Reading a Nanobody Interface Through Its Side Chains

The target is a cytoplasmic protein, or possibly one domain of it, with this sequence: MDLDPVVTNPDAYRVIFENDRVRVLEYRDQPGHRTQPHQHPDSVMYTLSSFRRKLGVGGREVEVELQAGEARWLDAQEHYGENIGDSPTHTIFVELKEPAPGAAPGAAPAGGQPLGPSA

Its binding site is made mostly of beta strands, with hydrophobic side chains such as Leu55, Val57, Val62 and Val64 near the charged Arg60, and with Asp42 and Asp75 in adjoining loops. The structures and binding effects described here come from computation, and none is measured in a laboratory.

The binder is a 125-residue nanobody, numbered sequentially rather than by an antibody scheme, and it starts as: QVQLVESGGGLVQTGGSLRLSCAASGRTSSLSGSGWFRQAPGKEREFVSSISRSGRGTFYANSVKGRFTISRDNAKNTVYLQMNSLKAEDTAVYYCAAAIFFIGGEMPPSEYDYWGQGTQVTVSS

Structure prediction before any mutation:
Amino acid sequence: MDLDPVVTNPDAYRVIFENDRVRVLEYRDQPGHRTQPHQHPDSVMYTLSSFRRKLGVGGREVEVELQAGEARWLDAQEHYGENIGDSPTHTIFVELKEPAPGAAPGAAPAGGQPLGPSA
Amino acid sequence: QVQLVESGGGLVQTGGSLRLSCAASGRTSSLSGSGWFRQAPGKEREFVSSISRSGRGTFYANSVKGRFTISRDNAKNTVYLQMNSLKAEDTAVYYCAAAIFFIGGEMPPSEYDYWGQGTQVTVSS
């Protein structure tokens, strides 16, 4: 299943820069918009607007409120999102193409992957 | 189920240091982040610090920036809070929390799924 944001949510995500190290996505939506599930690699999210969103995965949902001008590190994750505020969401995602420092190349799923804090 | 157990609290003089540990056990593979909160008598529980599962996303309350450092050792399923330059206002019960869905930064207590029992930190002058 291809969970690339640009494939799953082409109306909301577009590529604004890309090279062999990073891909930069711009995300825009309106109040009430709900995405299809998608996956980001490790990334830095930078907010260009203030917004409230519901984010979910596997039947679990959280509400978040962020202000414009915030930078956040996001571990690689799958989620869907919904704009539950009264203003548009506008964000930039800088997606990293390199593995995390110290990560084993090809470790998951082919080689017995380390998952989270438990073994 | 996930169980969290804090340790490392105690009595320390102003200017001193303590390191808190939060050991996780059970089905920890579902966790994507952890946090530290604290609660002094008669006050609301307040955010102290958070860390993503990878350890690369860290965030601190303004009152502790530069003095506290959050870290984790995933091989040991343990999150740490190194507290330096302690002040009397740092006196509180410190709680470890873990979330199944963690987006980074400061998340309110209601978004954390599991909590430890708390460990007392007392800073005396």
């Amino acid at each position: 299943m291809d969970l690339d944001p640009v494939v799953t949510n082409p109306d909301a995500y577009r590529v604004i820069f890309e090279n062999d190290r990073v891909r930069v996505l711009e995300y825009r939506d309106q109040p009430g918009h709900r995405t299809q599930p998608h996956q980001h690699p490790d990334s830095v999210m930078y907010t260009l607007s203030s917004f409230r969103r519901k984010l979910g995965v596997g039947g679990r949902e959280v509400e978040v409120e962020l202000q414009a001008g915030e930078a956040r590190w996001l571990d690689a994750q799958e989620h869907y999102g919904e704009n539950i505020g009264d203003s548009p969401t506008h964000t930039i995602f800088v997606e990293l193409k390199e593995p995390a420092p110290g990560a084993a190349p090809g470790a998951a799923p082919a080689g017995g992957q380390p998952l989270g804090p438990s073994a | 189920q996930v169980q969290l157990v804090e340790s490392g609290g105690g009595l320390v003089q102003t200017g001193g240091s303590l390191r808190l540990s939060c050991a996780a056990s059970g089905r920890t593979s579902s966790l994507s982040g952890s946090g530290w909160f604290r609660q002094a008598p008669g006050k609301e529980r307040e955010f102290v610090s958070s860390i993503s599962r990878s350890g690369r996303g860290t965030f601190y309350a303004n009152s502790v920036k530069g003095r506290f450092t959050i870290s984790r050792d995933n091989a040991k399923n343990t999150v740490y809070l190194q507290m330096n330059s302690l002040k009397a206002e740092d006196t509180a019960v410190y709680y470890c929390a873990a979330a199944i869905f963690f987006i980074g930064g400061e998340m309110p207590p209601s978004e954390y799924d599991y909590w430890g029992q708390g460990t007392q930190v007392t800073v005396s002058s």

At the outset, its CDR2 residues Ser52, Arg53 and Ser54 hydrogen-bond to the target's Asp75, while Arg56 forms a salt bridge with target Asp42. In CDR3, Phe101 and Ile103 rest on the target's hydrophobic residues, and Asp113 pairs with target Arg60. Substitutions always refer to the binder, and each round is compared with the baseline, the best design up to that point.

Round 1. S54N/G57M, both in CDR2, ranks lower than the starting design, which remains the baseline. Binder Ser54 uses both backbone and side chain to hydrogen-bond to target Asp75, while binder Gly57 only grazes target Trp73. The variant cannot be placed reliably on the target. Larger side chains may crowd this loop, but the effects of the two cannot be separated.

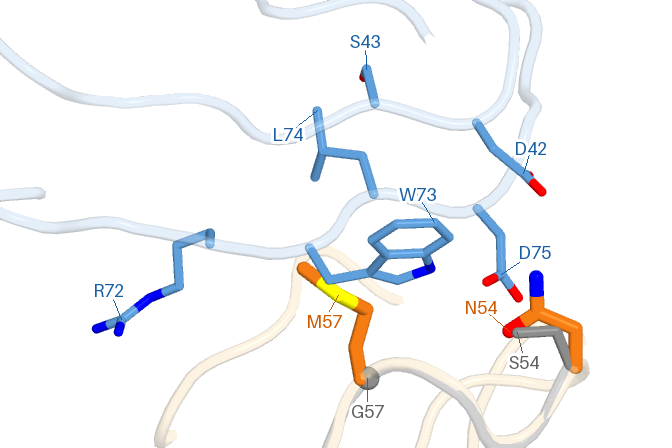
S54N/G57M is laid onto the earlier pose near target Trp73 and Asp75, with old side chains gray, new ones orange and target residues blue. Dashes in these pictures mark polar contacts in a single prediction; the text counts only contacts that most of the models share.

Round 2. On its own, G57N also ranks lower and is dropped. The glycine's contact with target Trp73 is marginal, yet asparagine in its place leaves the binding pose uncertain. Glycine can matter without making contacts, since it fits tight spaces and permits backbone angles that other residues resist.

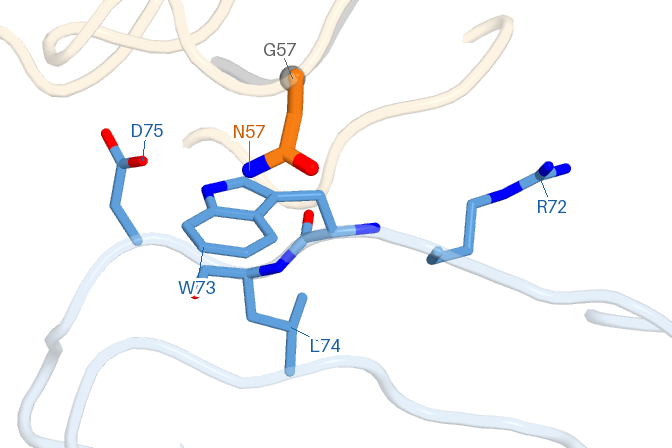
G57N is overlaid on the earlier pose beside target Arg72, Trp73, Leu74 and Asp75.

Round 3. E111A, in CDR3, ranks higher and becomes the baseline. The glutamate only brushes target Glu63, whereas the alanine packs against target Val62. The pose shifts, and binder Phe101 gains contact with target Gly56. A small, neutral side chain probably lets the loop settle against a strand that carries negative charges of its own.

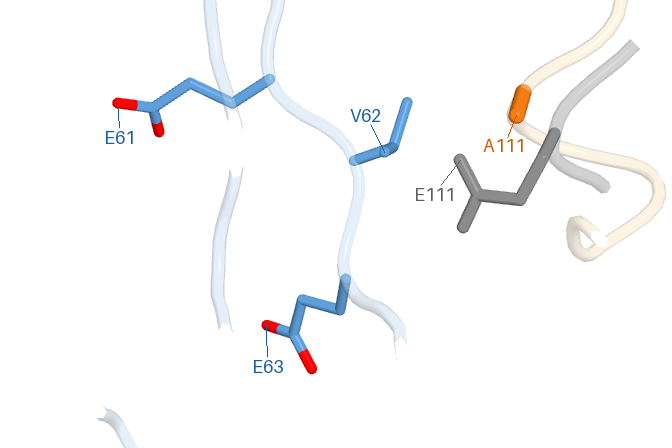
E111A is shown with target Glu61, Val62 and Glu63.

Round 4. With S30I, in CDR1, the ranking is essentially unchanged, so the serine stays. Neither side chain makes a lasting contact with the target. Added hydrophobic surface has little to offer without a partner to pack against.

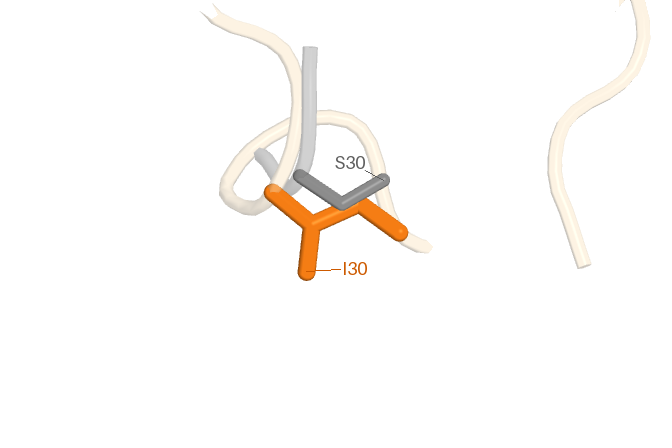
S30I is shown, with no target residue near enough to be drawn.

Round 5. The pair S54R/I103T ranks far lower and is discarded. In the baseline, binder Ser54 bonds to target Asp75 and binder Ile103 packs on target Leu55 and Val64; the variant has no dependable pose. Arginine may be too long for the serine's place, and threonine puts a hydroxyl on a nonpolar surface. Either could be responsible.

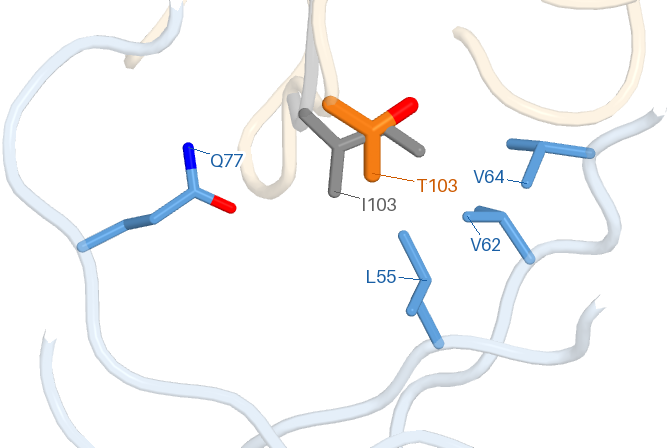
I103T is shown near target Leu55, Val62, Val64 and Gln77.

Round 6. R53S/I103L ranks higher, and both substitutions enter the baseline. In CDR2, Ser53 keeps the arginine's backbone hydrogen bond to target Asp75 and adds one from its hydroxyl. In CDR3, Leu103 keeps the contact with target Leu55 but trades Val64 for Met45 and Leu74, while binder Met107 takes over packing on Val64. Leucine branches farther from the backbone than isoleucine, which may suit this patch. Both changes make chemical sense, and neither can be credited alone.

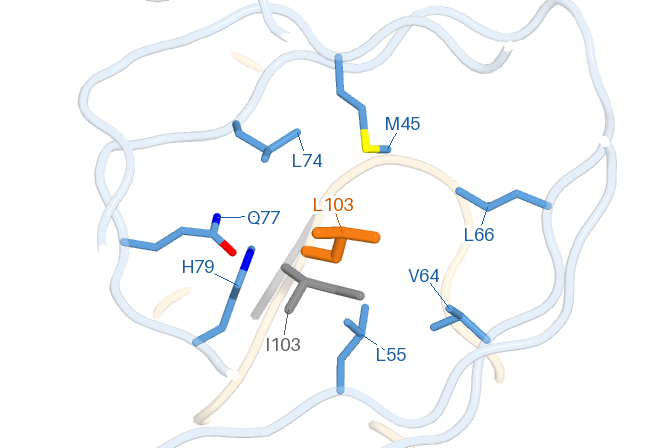
I103L is shown among target Met45, Leu55, Val64 and Leu74.

Round 7. A higher ranking follows S32R, in CDR1, and it is carried forward. The serine has no steady partner, but the arginine packs on target Val57 and Gln77 and hydrogen-bonds to the backbone of Glu78. Binder Phe102 also gains a backbone hydrogen bond to Gln77. Arginine seems to supply reach, with a long stem for packing and a tip that donates hydrogen bonds.

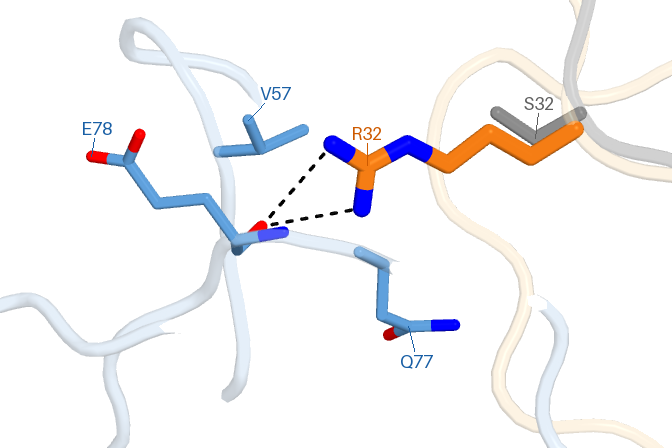
S32R is shown with target Val57, Gln77 and Glu78.

Round 8. F102Y/G105W, both in CDR3, ranks far lower and is not kept. Binder Gly105 scarcely meets target Arg72, whereas Trp105 spreads over Met45, Leu55, Val64, Leu66 and Arg72. However, the pose shifts, and Tyr102 lacks the phenylalanine's bond to target Gln77. Binder Arg32 loses target Val57 and Glu78, and binder Ser53 loses its backbone bond to Asp75. Fresh packing by binder Phe59 on Arg72 and Leu103 on Gln77 apparently cannot compensate. The tryptophan may pry the binder out of position, though the tyrosine could contribute.

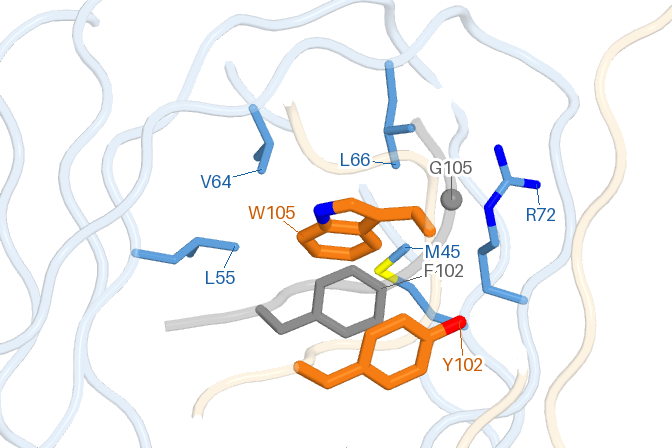
G105W/F102Y is shown with target Met45, Leu55, Val64, Leu66 and Arg72.

Round 9. R56K, in CDR2, ranks level with the baseline, which keeps its arginine. Lysine makes the same salt bridge to target Asp42 and the same packing on target Trp73. A positive charge on a long stem appears to be what counts here.

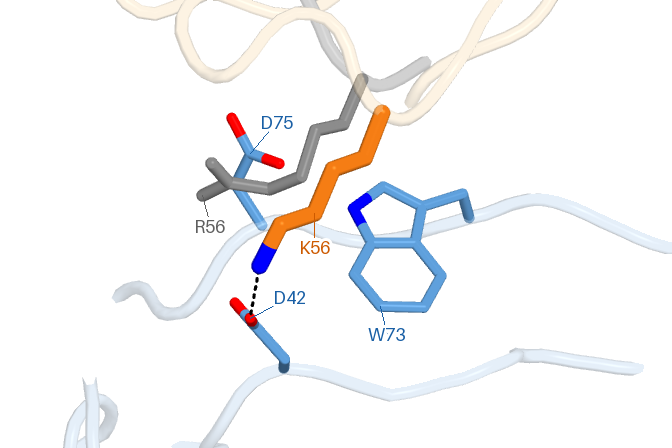
R56K is shown beside target Asp42, Trp73 and Asp75.

Round 10. A111E, which restores the original glutamate, ranks far lower, and alanine stays. Glu111 still packs on target Val62 but lacks the backbone hydrogen bond that Ala111 makes to target Arg60. Binder Leu103 picks up target Val64, while binder Ile100, Phe101 and Phe102 lose their respective contacts with Arg60, Gly56 and Gln77. As in round 3, the residue here seems to influence how the whole loop sits.

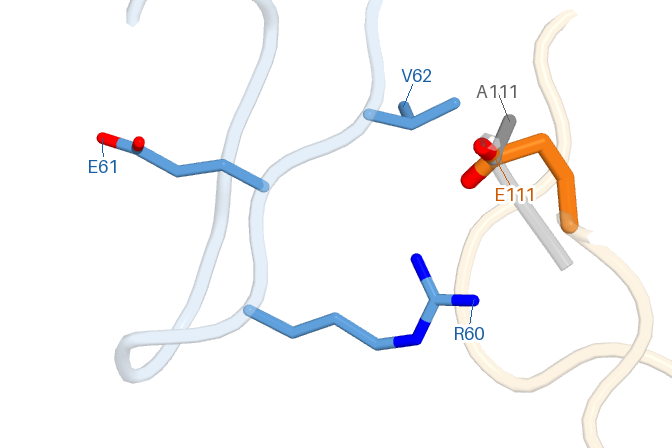
A111E is shown next to target Arg60, Glu61 and Val62.

Round 11. For G57T, in CDR2, the ranking is far lower, so glycine is retained. The faint contact with target Trp73 gives way to a model with no reliable pose. Methionine (in a pair), asparagine and threonine share this result despite their different chemistry, which points to a need for glycine's small size or flexibility.

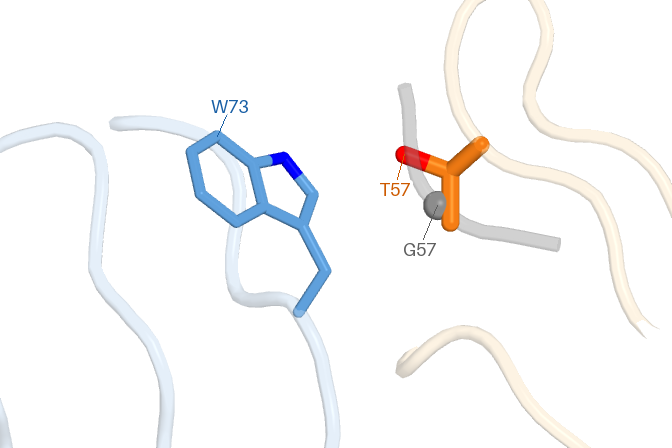
G57T is shown near target Trp73.

Round 12. S52R, also in CDR2, ranks far lower and is set aside. The serine hydrogen-bonds to target Asp75, and with arginine the binder cannot be positioned with confidence. Opposite charges look attractive, but this place probably has room only for a short donor.

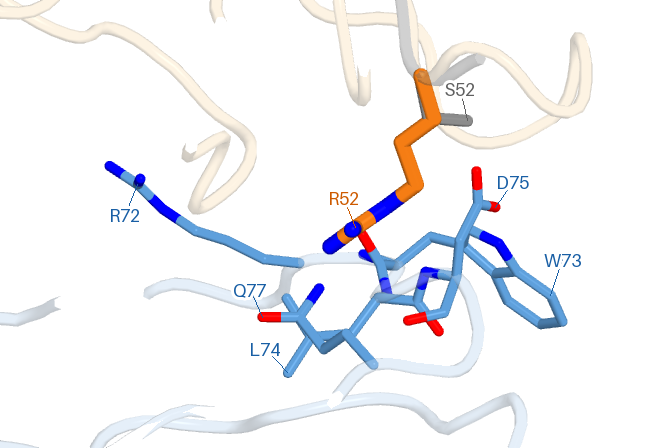
S52R is superimposed on the earlier pose near target Trp73, Leu74, Asp75 and Gln77.

Round 13. L103N ranks far lower, leaving the baseline as it is. The leucine lies against target Met45, Leu55 and Leu74, while the asparagine variant finds no trustworthy pose. The two side chains are similar in size, so polarity is the likely problem: a buried amide gives up water and finds few partners among nonpolar groups.

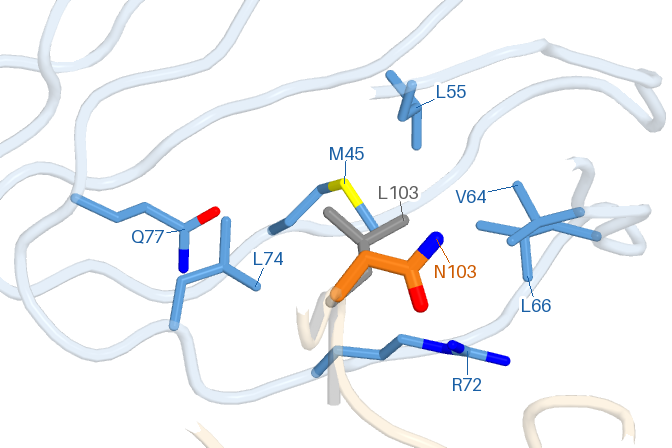
L103N is laid onto the earlier pose among target Met45, Leu55, Val64 and Leu74.

Round 14. Together, R32S/A111Q ranks far lower, and neither substitution is adopted. Ser32 gives up the arginine's contacts with target Val57, Gln77 and Glu78 and merely skims Asp75. Gln111 exchanges the alanine's target partners, Arg60 and Val62, for packing on Val64 and a hydrogen bond to the Glu63 backbone. Binder Leu103 leaves target Met45 for Val64 and the Arg72 backbone, while binder Met107 loses Val64 and Ser110 loses Arg60. CDR3 appears to be reseated, but the loss of the arginine could also explain the drop.

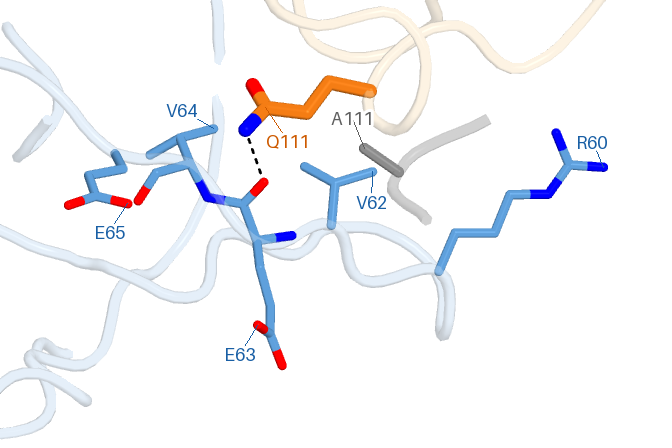
A111Q is shown along target Arg60, Val62, Glu63 and Val64.

Round 15. E106D, in CDR3, ranks lower and is not retained. The glutamate hardly reaches target Arg72, and the aspartate forms a salt bridge with it, but binder Met107 comes off target Val64. The new ion pair may be worth less than the lost packing, since salt bridges exposed to water often contribute little.

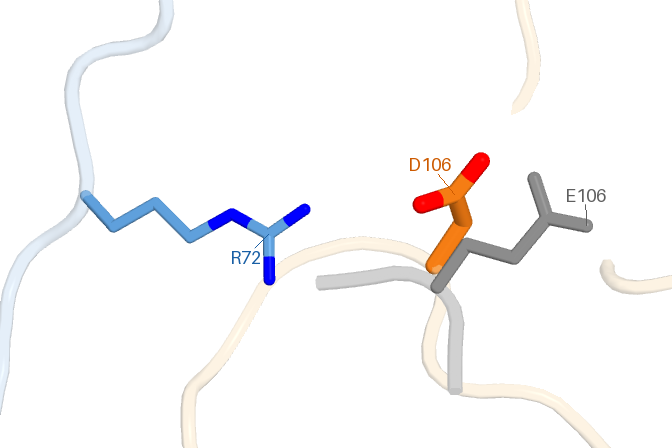
E106D is shown with target Arg72.

Round 16. With R32H, in CDR1, the design ranks lower, so arginine remains. Histidine holds none of the contacts with target Val57, Gln77 or Glu78. Like serine, it is probably too short to span the gap.

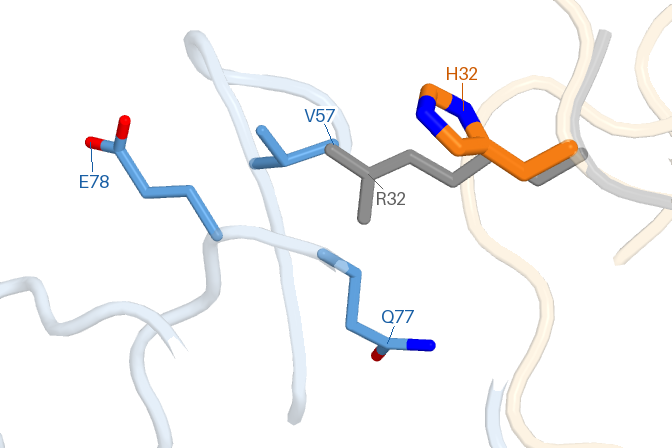
R32H is shown with target Val57, Gln77 and Glu78.

Round 17. G104N, in CDR3, ranks far lower, and the baseline keeps glycine. Both residues make a backbone hydrogen bond to target Arg72, so that contact does not explain the result. Elsewhere, binder Leu103 trades target Met45 for Val64, and binder Arg32 loses target Val57 and Glu78. The glycine may allow a loop shape that keeps these side chains in place.

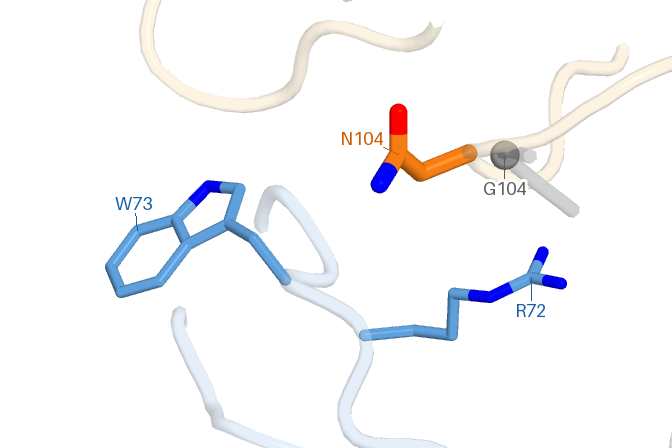
G104N is shown beside target Arg72 and Trp73.

The best design overall is the baseline reached in round 7, carrying S32R/R53S/I103L/E111A. It ranks far higher than the start, and its interface is predicted with confidence. Its sequence is: QVQLVESGGGLVQTGGSLRLSCAASGRTSSLRGSGWFRQAPGKEREFVSSISSSGRGTFYANSVKGRFTISRDNAKNTVYLQMNSLKAEDTAVYYCAAAIFFLGGEMPPSAYDYWGQGTQVTVSS

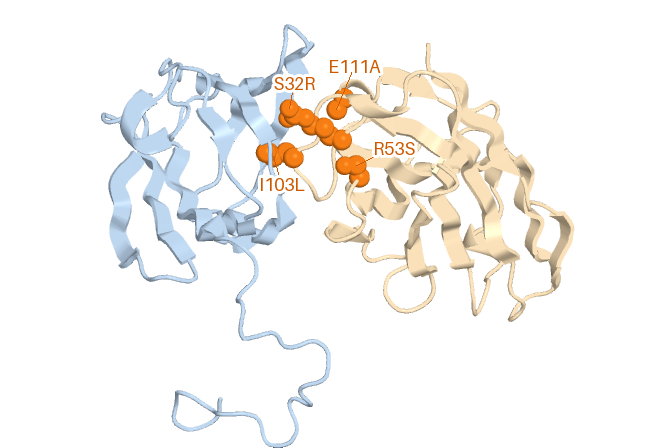
The final complex is shown with the target pale blue, the binder pale orange and the side chains that differ from the start as orange spheres.

For this target, the predictions favor short hydrogen-bond donors around its Asp75, supplied by binder serines 52, 53 and 54, and arginine or lysine at binder position 56 to meet its Asp42 and Trp73. They favor nonpolar cover for the strands: binder Phe101 over target Leu55, Val57, Val62 and His79, binder Leu103 against Met45, Leu55 and Leu74, and binder Met107 on Val64. A long arginine at binder position 32 reaches the target's Val57, Gln77 and Glu78. A small alanine at 111 packs on target Val62 and joins binder Ile100, Ser110 and Asp113 around target Arg60.

The same predictions argue against replacing binder glycines 57 and 104, putting bulk among the CDR2 serines, making position 103 polar, shortening position 32 or placing glutamate at 111. They also caution against buying a new contact, whether a large aromatic patch or a salt bridge, at the expense of those already holding the binder in place.